# Fitting a helical minibinder to a DUF1893 domain

A tyrosine on one of the target's strands lies where two binder helices come together, and side chains from both rest against it. Around it spreads a largely nonpolar surface with a charged rim. The target is a DUF1893 domain-containing protein from Bacillota, and its partner is a three-helix minibinder of 65 residues. All structures and binding effects described here are computed, and none has been tested in an experiment.

Target sequence: MDRKYKLLQDEKLSCIIYKKEQVYTAKTSGIKPIMEFLEEGILENAFVVDKVIGKAAAMLMVYGQVKEIYTPLISTPALSLLQQNNIPVTYEKEVPYIINRKKDGMCIMEKAVLNCNNVKEAYHILKEKLEHLS

Starting binder: NPRYMSKEEMEKVYEELEEEAKEQLSPEQAERALMLILGAILLGPEDEEEALRIGRKIIKRIKAQ

Backbone model:
């Protein structure tokens, strides 16, 4: 019941995490907030709602041991990875890959893990990428 | 940014989905469904119809698990 009062927030969110009695949110999209949640231990056994999930986000969610996911938009590699790791996901639309904002190719974080098959390795690749962008 | 439902509309949709989840699902299943439903509503669907459809899809998926 108390959870419905969180609907009183005024702005759209890109990510909502439910862990026990705690709720965590992010307004910015991309993997940066997911990485931050992962490193704070927030993802473990959490219910995740995220606007867009590509392979990079999915690898962080698997590494973080997320319990269940809803997303309107998911890529084929992300869906396959989550299914292989027995993480239930409900989604609206599946796309072959997440494109960049310029629409001239694949997102930079997706490219970084395109050929990565190990979630621990993906964590290190993505962390390094994020640090070089700052 | 402003194409999401009002707070009153979101509450109305959530209450309707809550009744549906409790009718169709076990208490444990309903709790899981409603967490995901609340999050889906907070992502900002365009209107009540879209929010209800998404919520019913979540209920159906959890019922099938």
């Amino acid at each position: 019941m108390d959870r419905k009062y969180k609907l009183l927030q005024d702005e759209k969110l890109s990510c909502i995490i439910y862990k026990k009695e705690q709720v965590y949110t992010a307004k910015t999209s991309g993997i940066k907030p997911i990485m931050e949640f992962l490193e704070e231990g927030i993802l473990e056994n959490a219910f995740v709602v995220d606007k867009v999930i590509g392979k990079a986000a999915a690898m962080l969610m698997v590494y973080g041991q997320v319990k269940e996911i809803y997303t309107p938009l998911i890529s084929t590699p992300a869906l396959s990875l989550l299914q292989q790791n027995n993480i239930p996901v409900t989604y609206e639309k599946e796309v072959p890959y997440i494109i960049n904002r310029k629409k001239d190719g694949m997102c930079i974080m997706e490219k970084a893990v395109l050929n990565c098959n190990n979630v621990k390795e993906a964590y290190h690749i993505l962390k390094e990428k994020l640090e070089h962008l700052s | 940014n402003p194409r999401y439902m009002s707070k009153e509309e979101m509450e109305k949709v959530y209450e309707e989905l809550e009744e549906e989840a409790k009718e169709q699902l076990s208490p444990e299943q309903a709790e899981r469904a409603l967490m995901l439903i609340l999050g889906a509503i907070l992502l900002g669907p365009e209107d009540e119809e879209e929010a209800l459809r998404i919520g019913r899809k979540i209920i159906k998926r959890i019922k099938a698990q």

That tyrosine is Y70. Binder helix 2 runs across it and the target's I16, Y18, F47 and V49. Helix 1 meets the target's N-terminal segment, while helix 3 follows target residues V89 to E92. Each step makes one or two swaps in the template, the best design so far, and only a variant that scores above the template replaces it.

## 1. M35R/G39A

The double swap M35R/G39A is predicted to weaken binding greatly. In helix 2, arginine keeps the methionine's contacts with target Y18 and F47, but brings a charge to this aromatic patch. Alanine meets target I16 and V49, while the hydrogen bond from the glycine backbone to target Y18 disappears. Either the charge or crowding by the added methyl group could be responsible.

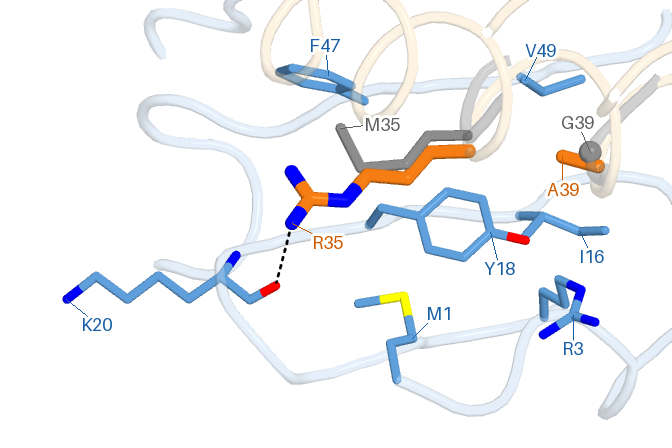
M35R/G39A, with old side chains in gray, new ones in orange, and target residues including I16, Y18, F47 and V49 in blue. Here and below, any dashes link polar atoms that lie close in one sampled model; some don't hold up in repeat predictions, and the text doesn't count them.

## 2. K7E

K7E leaves the modelled interaction essentially unchanged. The helix 1 lysine lies against target L8 and Q9 and donates a hydrogen bond to the L8 backbone, whereas glutamate only grazes Q9. Those contacts seem dispensable, although new ones with target M1 and P88 elsewhere may compensate.

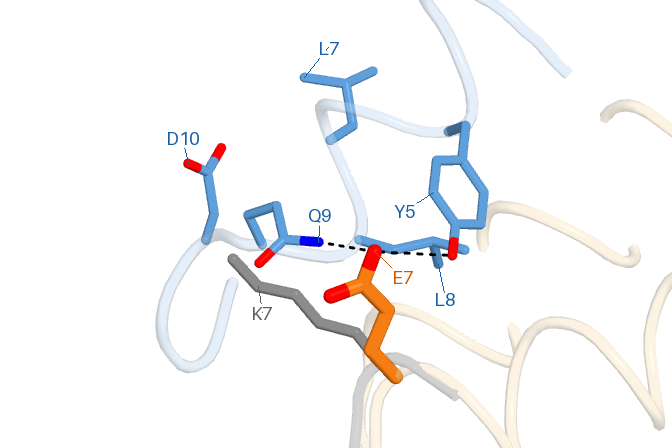
K7E beside target L7, L8 and Q9.

## 3. I41F

With I41F, the binder scores level with the template. Isoleucine in helix 2 rests on target L7, and the larger phenylalanine merely brushes target Y5. Binder Y14 and L38 also reach Y5, so the swap appears to redistribute nonpolar contact without net benefit.

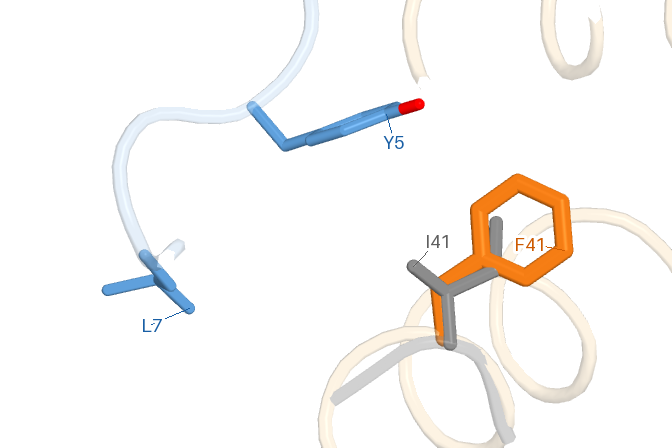
I41F with target Y5 and L7.

## 4. R53E/K57Q

R53E/K57Q scores far below the template. Both original helix 3 residues form salt bridges with target E92, and K57 also touches target T90 and hydrogen-bonds to the Y91 backbone. The variant cannot be placed reliably on the target. Removing two positive charges and adding a negative one near E92 plausibly undoes an anchor, though the cost of each swap is unknown.

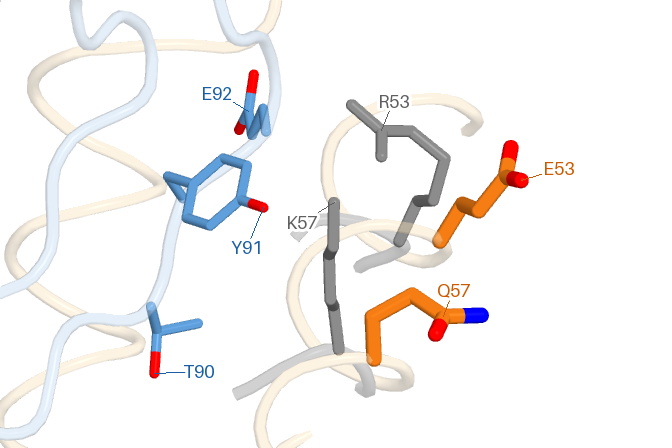
R53E/K57Q and target T90, Y91 and E92.

## 5. E15D/R32L

Predicted binding holds steady after E15D/R32L. The shorter aspartate in helix 1 loses the salt bridge to target K4. Leucine in helix 2 gives up the arginine's bridge to target E68 but stays against F47. Exposed ion pairs often contribute little because water solvates the separated charges well, which may be the case here.

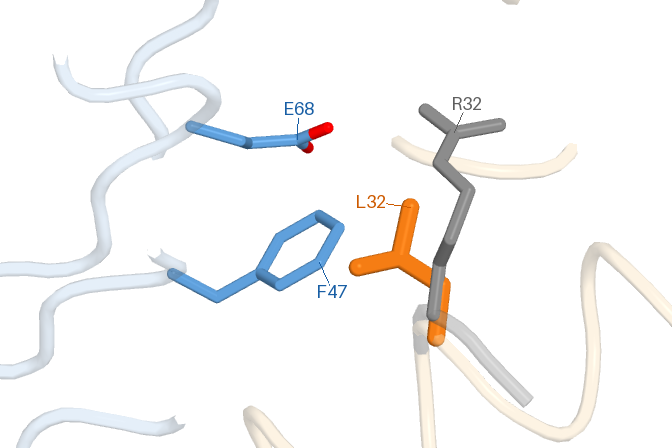
R32L next to target F47 and E68.

## 6. L36D/I62T

L36D/I62T underperforms severely in silico. In the template, binder L36 sits against target F47 and E68, while I62 in helix 3 only skims E68. The variant has no dependable bound arrangement. Aspartate is the likelier culprit, since it would put a negative charge beside an aromatic ring and another acid, but it is not tested alone.

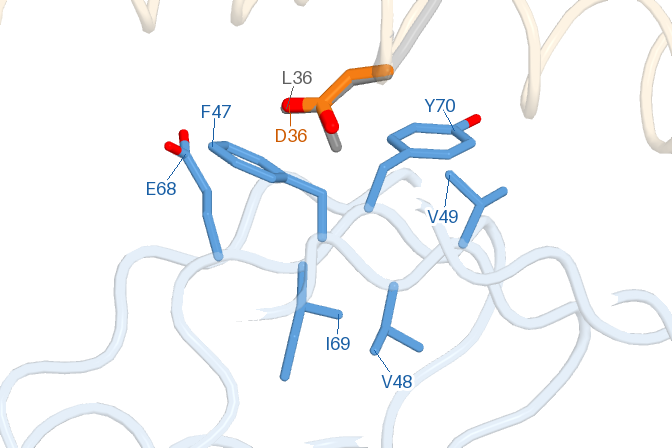
L36D, with the variant laid onto the earlier design's pose, among target F47, E68, I69 and Y70.

## 7. R3Y/Q65R

R3Y/Q65R, at the binder's two ends, is predicted to strengthen binding, and the variant replaces the starting design as template. Where binder R3 hardly reaches target K12, tyrosine lies along that lysine and hydrogen-bonds to the backbone of target E11. Neighbouring binder P2 settles against target D10 and E11.

At the other end, arginine turns the glutamine's hydrogen bond with target E68 into a salt bridge and contacts P88, while binder R32 loses its own bridge to E68. Both ends look better secured, and either could supply the gain.

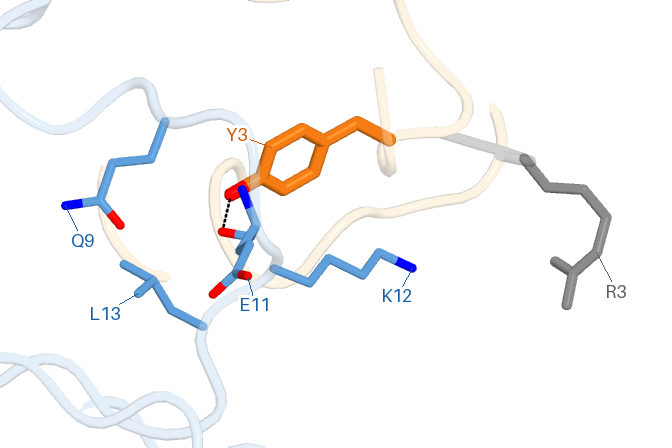
R3Y near target E11 and K12, with the old binder laid onto the new pose.

## 8. G44E/R65N

The modelled interaction gets weaker with G44E/R65N. Binder loop position 44 makes only glancing contact with target K12, before and after. Asparagine, short and neutral, loses the arginine's hold on target E68 and P88. The binder also shifts, giving up contacts made by its P2 and Y3 as its Y4 takes up target K12. The loss may therefore involve both ends of the chain.

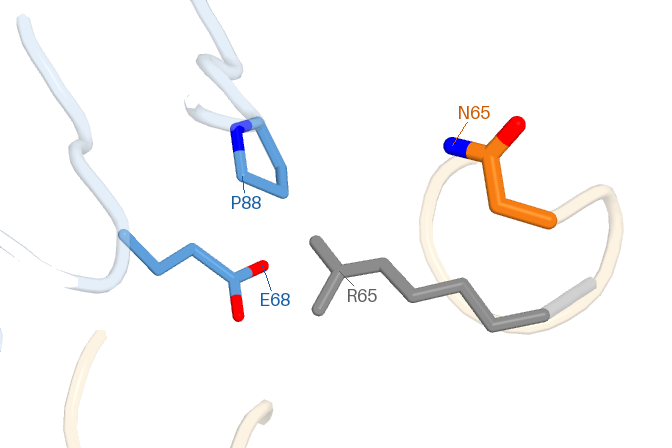
R65N with target E68 and P88.

## 9. K7E/R32H

K7E/R32H outperforms the template in silico, and both swaps are carried forward. Binder position 7 touches target L8 with either side chain. Histidine preserves the contact with target F47 and, being mostly neutral, should relieve the repulsion between binder R32 and target K67. The indifference to K7E in step 2 points toward histidine as the cause, but that test uses an earlier template, so the credit remains uncertain.

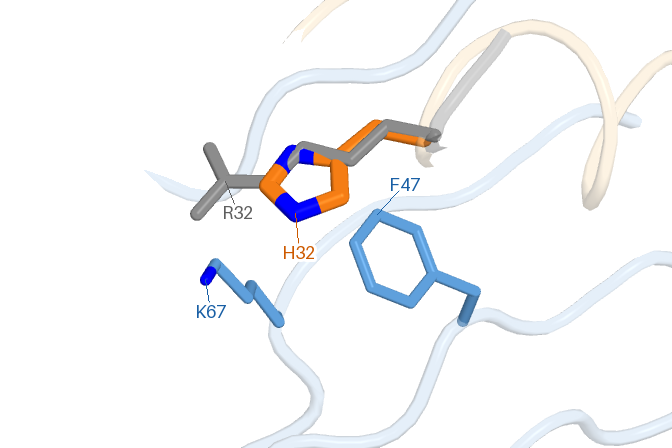
R32H beside target F47 and K67.

## 10. H32E

H32E is predicted to weaken binding sharply. Glutamate still touches target F47 and even gains a salt bridge to K67, but it also comes close to the like charge of target E68. Binder L38 meanwhile loses contact with target Y18. With opposite target charges side by side, a residue of either sign risks repulsion, and an acid may also be costly to desolvate against F47.

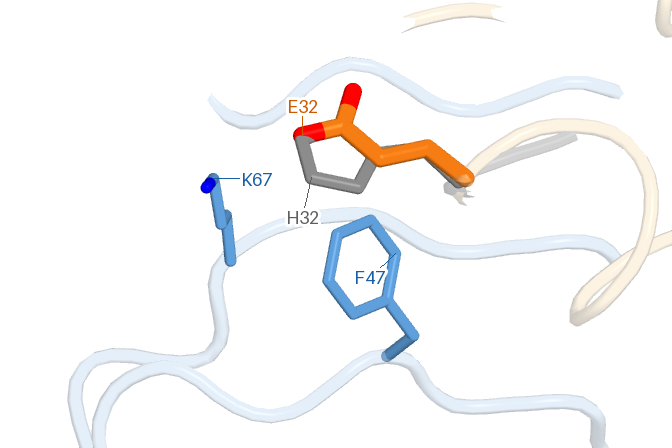
H32E beside target F47 and K67.

## 11. I62K

I62K makes no appreciable difference to predicted binding and is not kept. Lysine in helix 3 converts a marginal contact with target E68 into a salt bridge. Binder R65 already pairs with that glutamate, so a second positive partner may have little to add.

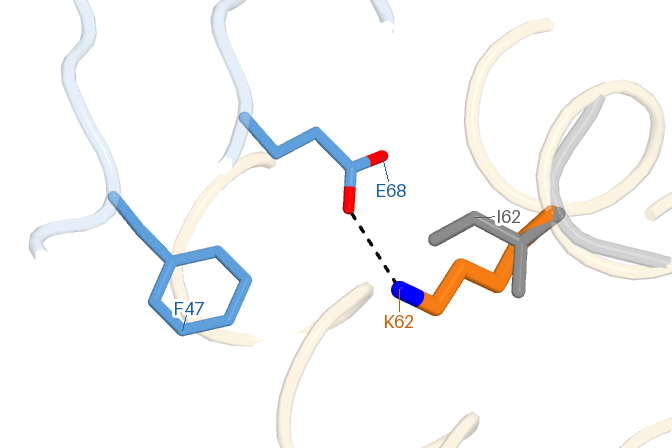
I62K near target F47 and E68.

## 12. L38K

The L38K variant scores on a par with the template. Leucine in helix 2 contacts target L7 and Y18, whereas lysine contacts Y5 and Y18. Its long hydrocarbon stem can probably stand in for leucine while the charged tip stays solvated.

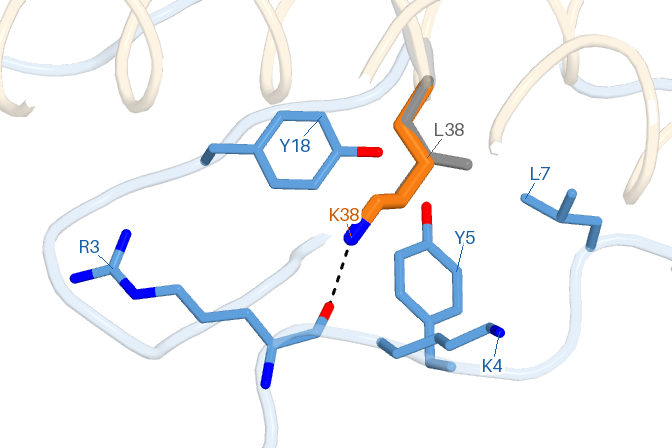
L38K among target Y5, L7 and Y18.

## 13. M35F

After M35F, the modelled interaction is about as strong as before. Phenylalanine meets the same target rings as methionine, Y18 and F47. Offering this aromatic patch another ring brings no evident reward, and methionine stays in the template.

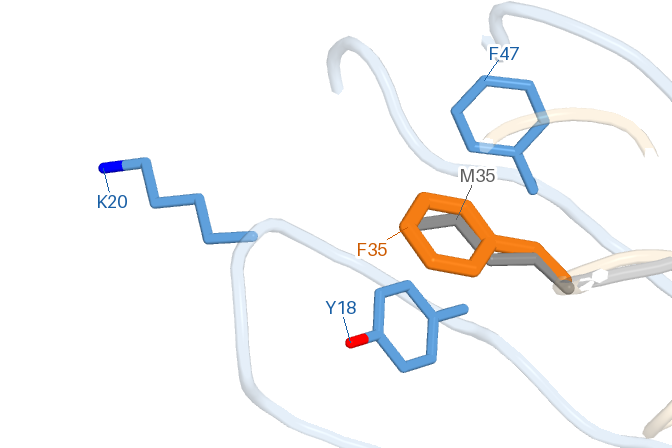
M35F with target Y18, K20 and F47.

## 14. M35A

M35A scores above the template and is adopted. Even alanine reaches target Y18 and F47. Around it, binder L36 gains target I69, binder L38 moves from target Y18 to Y5, and the backbone of binder G39 loses its hydrogen bond to Y18. A small side chain may let helix 2 seat more comfortably, and alanine also favors helical structure, though these mixed changes do not establish a cause.

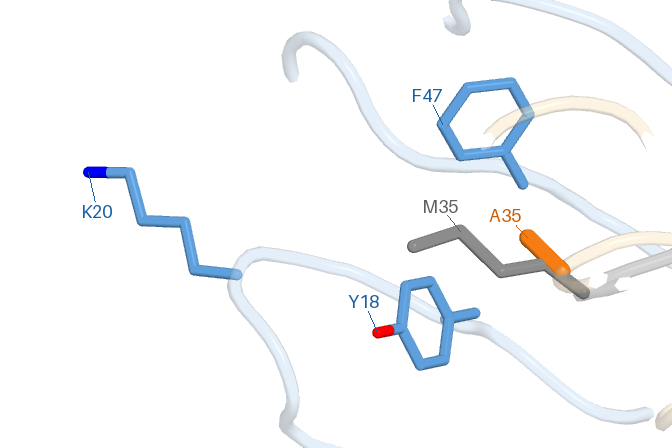
M35A with target Y18, K20 and F47.

## 15. L42Y/L43V

The modelled interaction becomes much weaker with L42Y/L43V, at the end of helix 2. Tyrosine retains target I16 but loses L7. Valine keeps target I16, V49, K51 and P72 but no longer reaches S14, and binder L36 comes away from target Y70. The leucines' shapes probably suit this surface better than a bulky phenol and a short, beta-branched chain, although either swap could account for most of the damage.

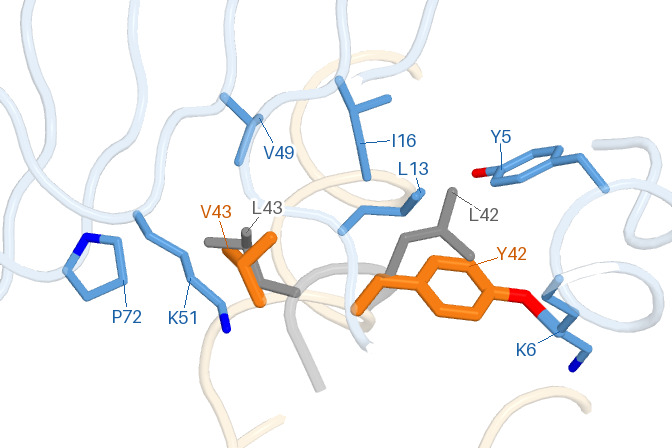
L42Y/L43V among target residues including I16, V49, K51 and P72.

## 16. A35I

A35I underperforms the template in silico. Isoleucine touches target Y18 and F47 just as alanine does, but binder L36 loses the contact with target I69 gained in step 14. This reversal supports the idea that a small residue at position 35 helps its neighbour reach the strand.

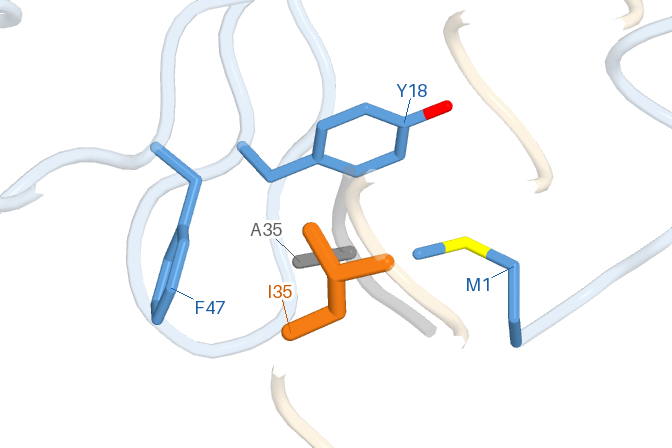
A35I near target M1, Y18 and F47.

## 17. K22Q

K22Q leaves predicted binding about where it is, so the template stands. Neither lysine nor glutamine at this helix 1 position makes lasting contact with the target. New contacts elsewhere, from binder Y3 to target L8 and binder L42 to target L13, bring no discernible advantage.

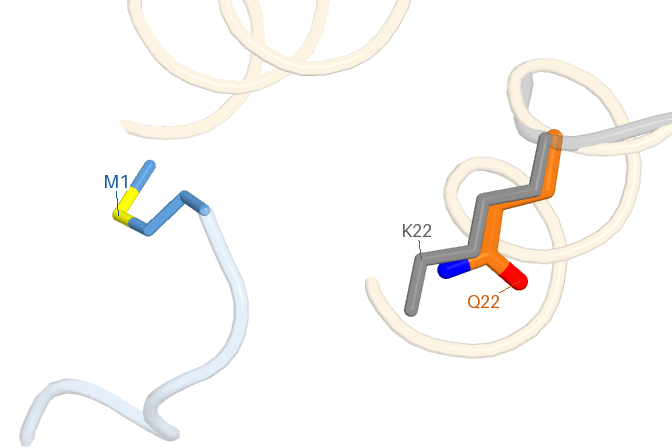
K22Q shown with target M1.

## The resulting design and the target's preferences

The best design is the one from step 14, which carries R3Y/K7E/R32H/M35A/Q65R. It scores far above the starting binder, and its interface is predicted with confidence.

Final binder: NPYYMSEEEMEKVYEELEEEAKEQLSPEQAEHALALILGAILLGPEDEEEALRIGRKIIKRIKAR

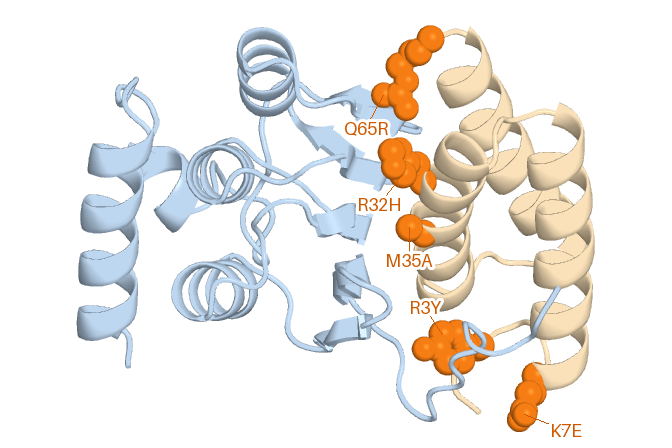
The whole final complex, with the target in pale blue, the binder in pale orange, and side chains that differ from the start as orange spheres.

The predictions favor a nonpolar face on helix 2, with binder L36 against target F47 and Y70, L42 against L7 and I16, and L43 among I16, V49 and P72. Binder A40, I54 and I58 add further cover for target Y70. Beside target F47, alanine does best of the residues tried at binder position 35, and a mostly neutral histidine suits position 32.

Around this core, the favored designs keep positive side chains at binder positions 53 and 57 facing target E92. They also combine a tyrosine at position 3, against target E11 and K12, with an arginine at position 65, against target E68 and P88. Binder positions 7, 15, 22, 38, 41 and 62 appear more tolerant.

The models argue against an acid at position 32 and against enlarging A35. With less certainty, because these swaps come in pairs, they also discourage charging L36, enlarging G39, replacing L42 and L43, or removing the binder's positive charges opposite target E92. An added salt bridge alone brings no predicted gain here, so the fit of helix 2 and the neighbours of each charge deserve attention first.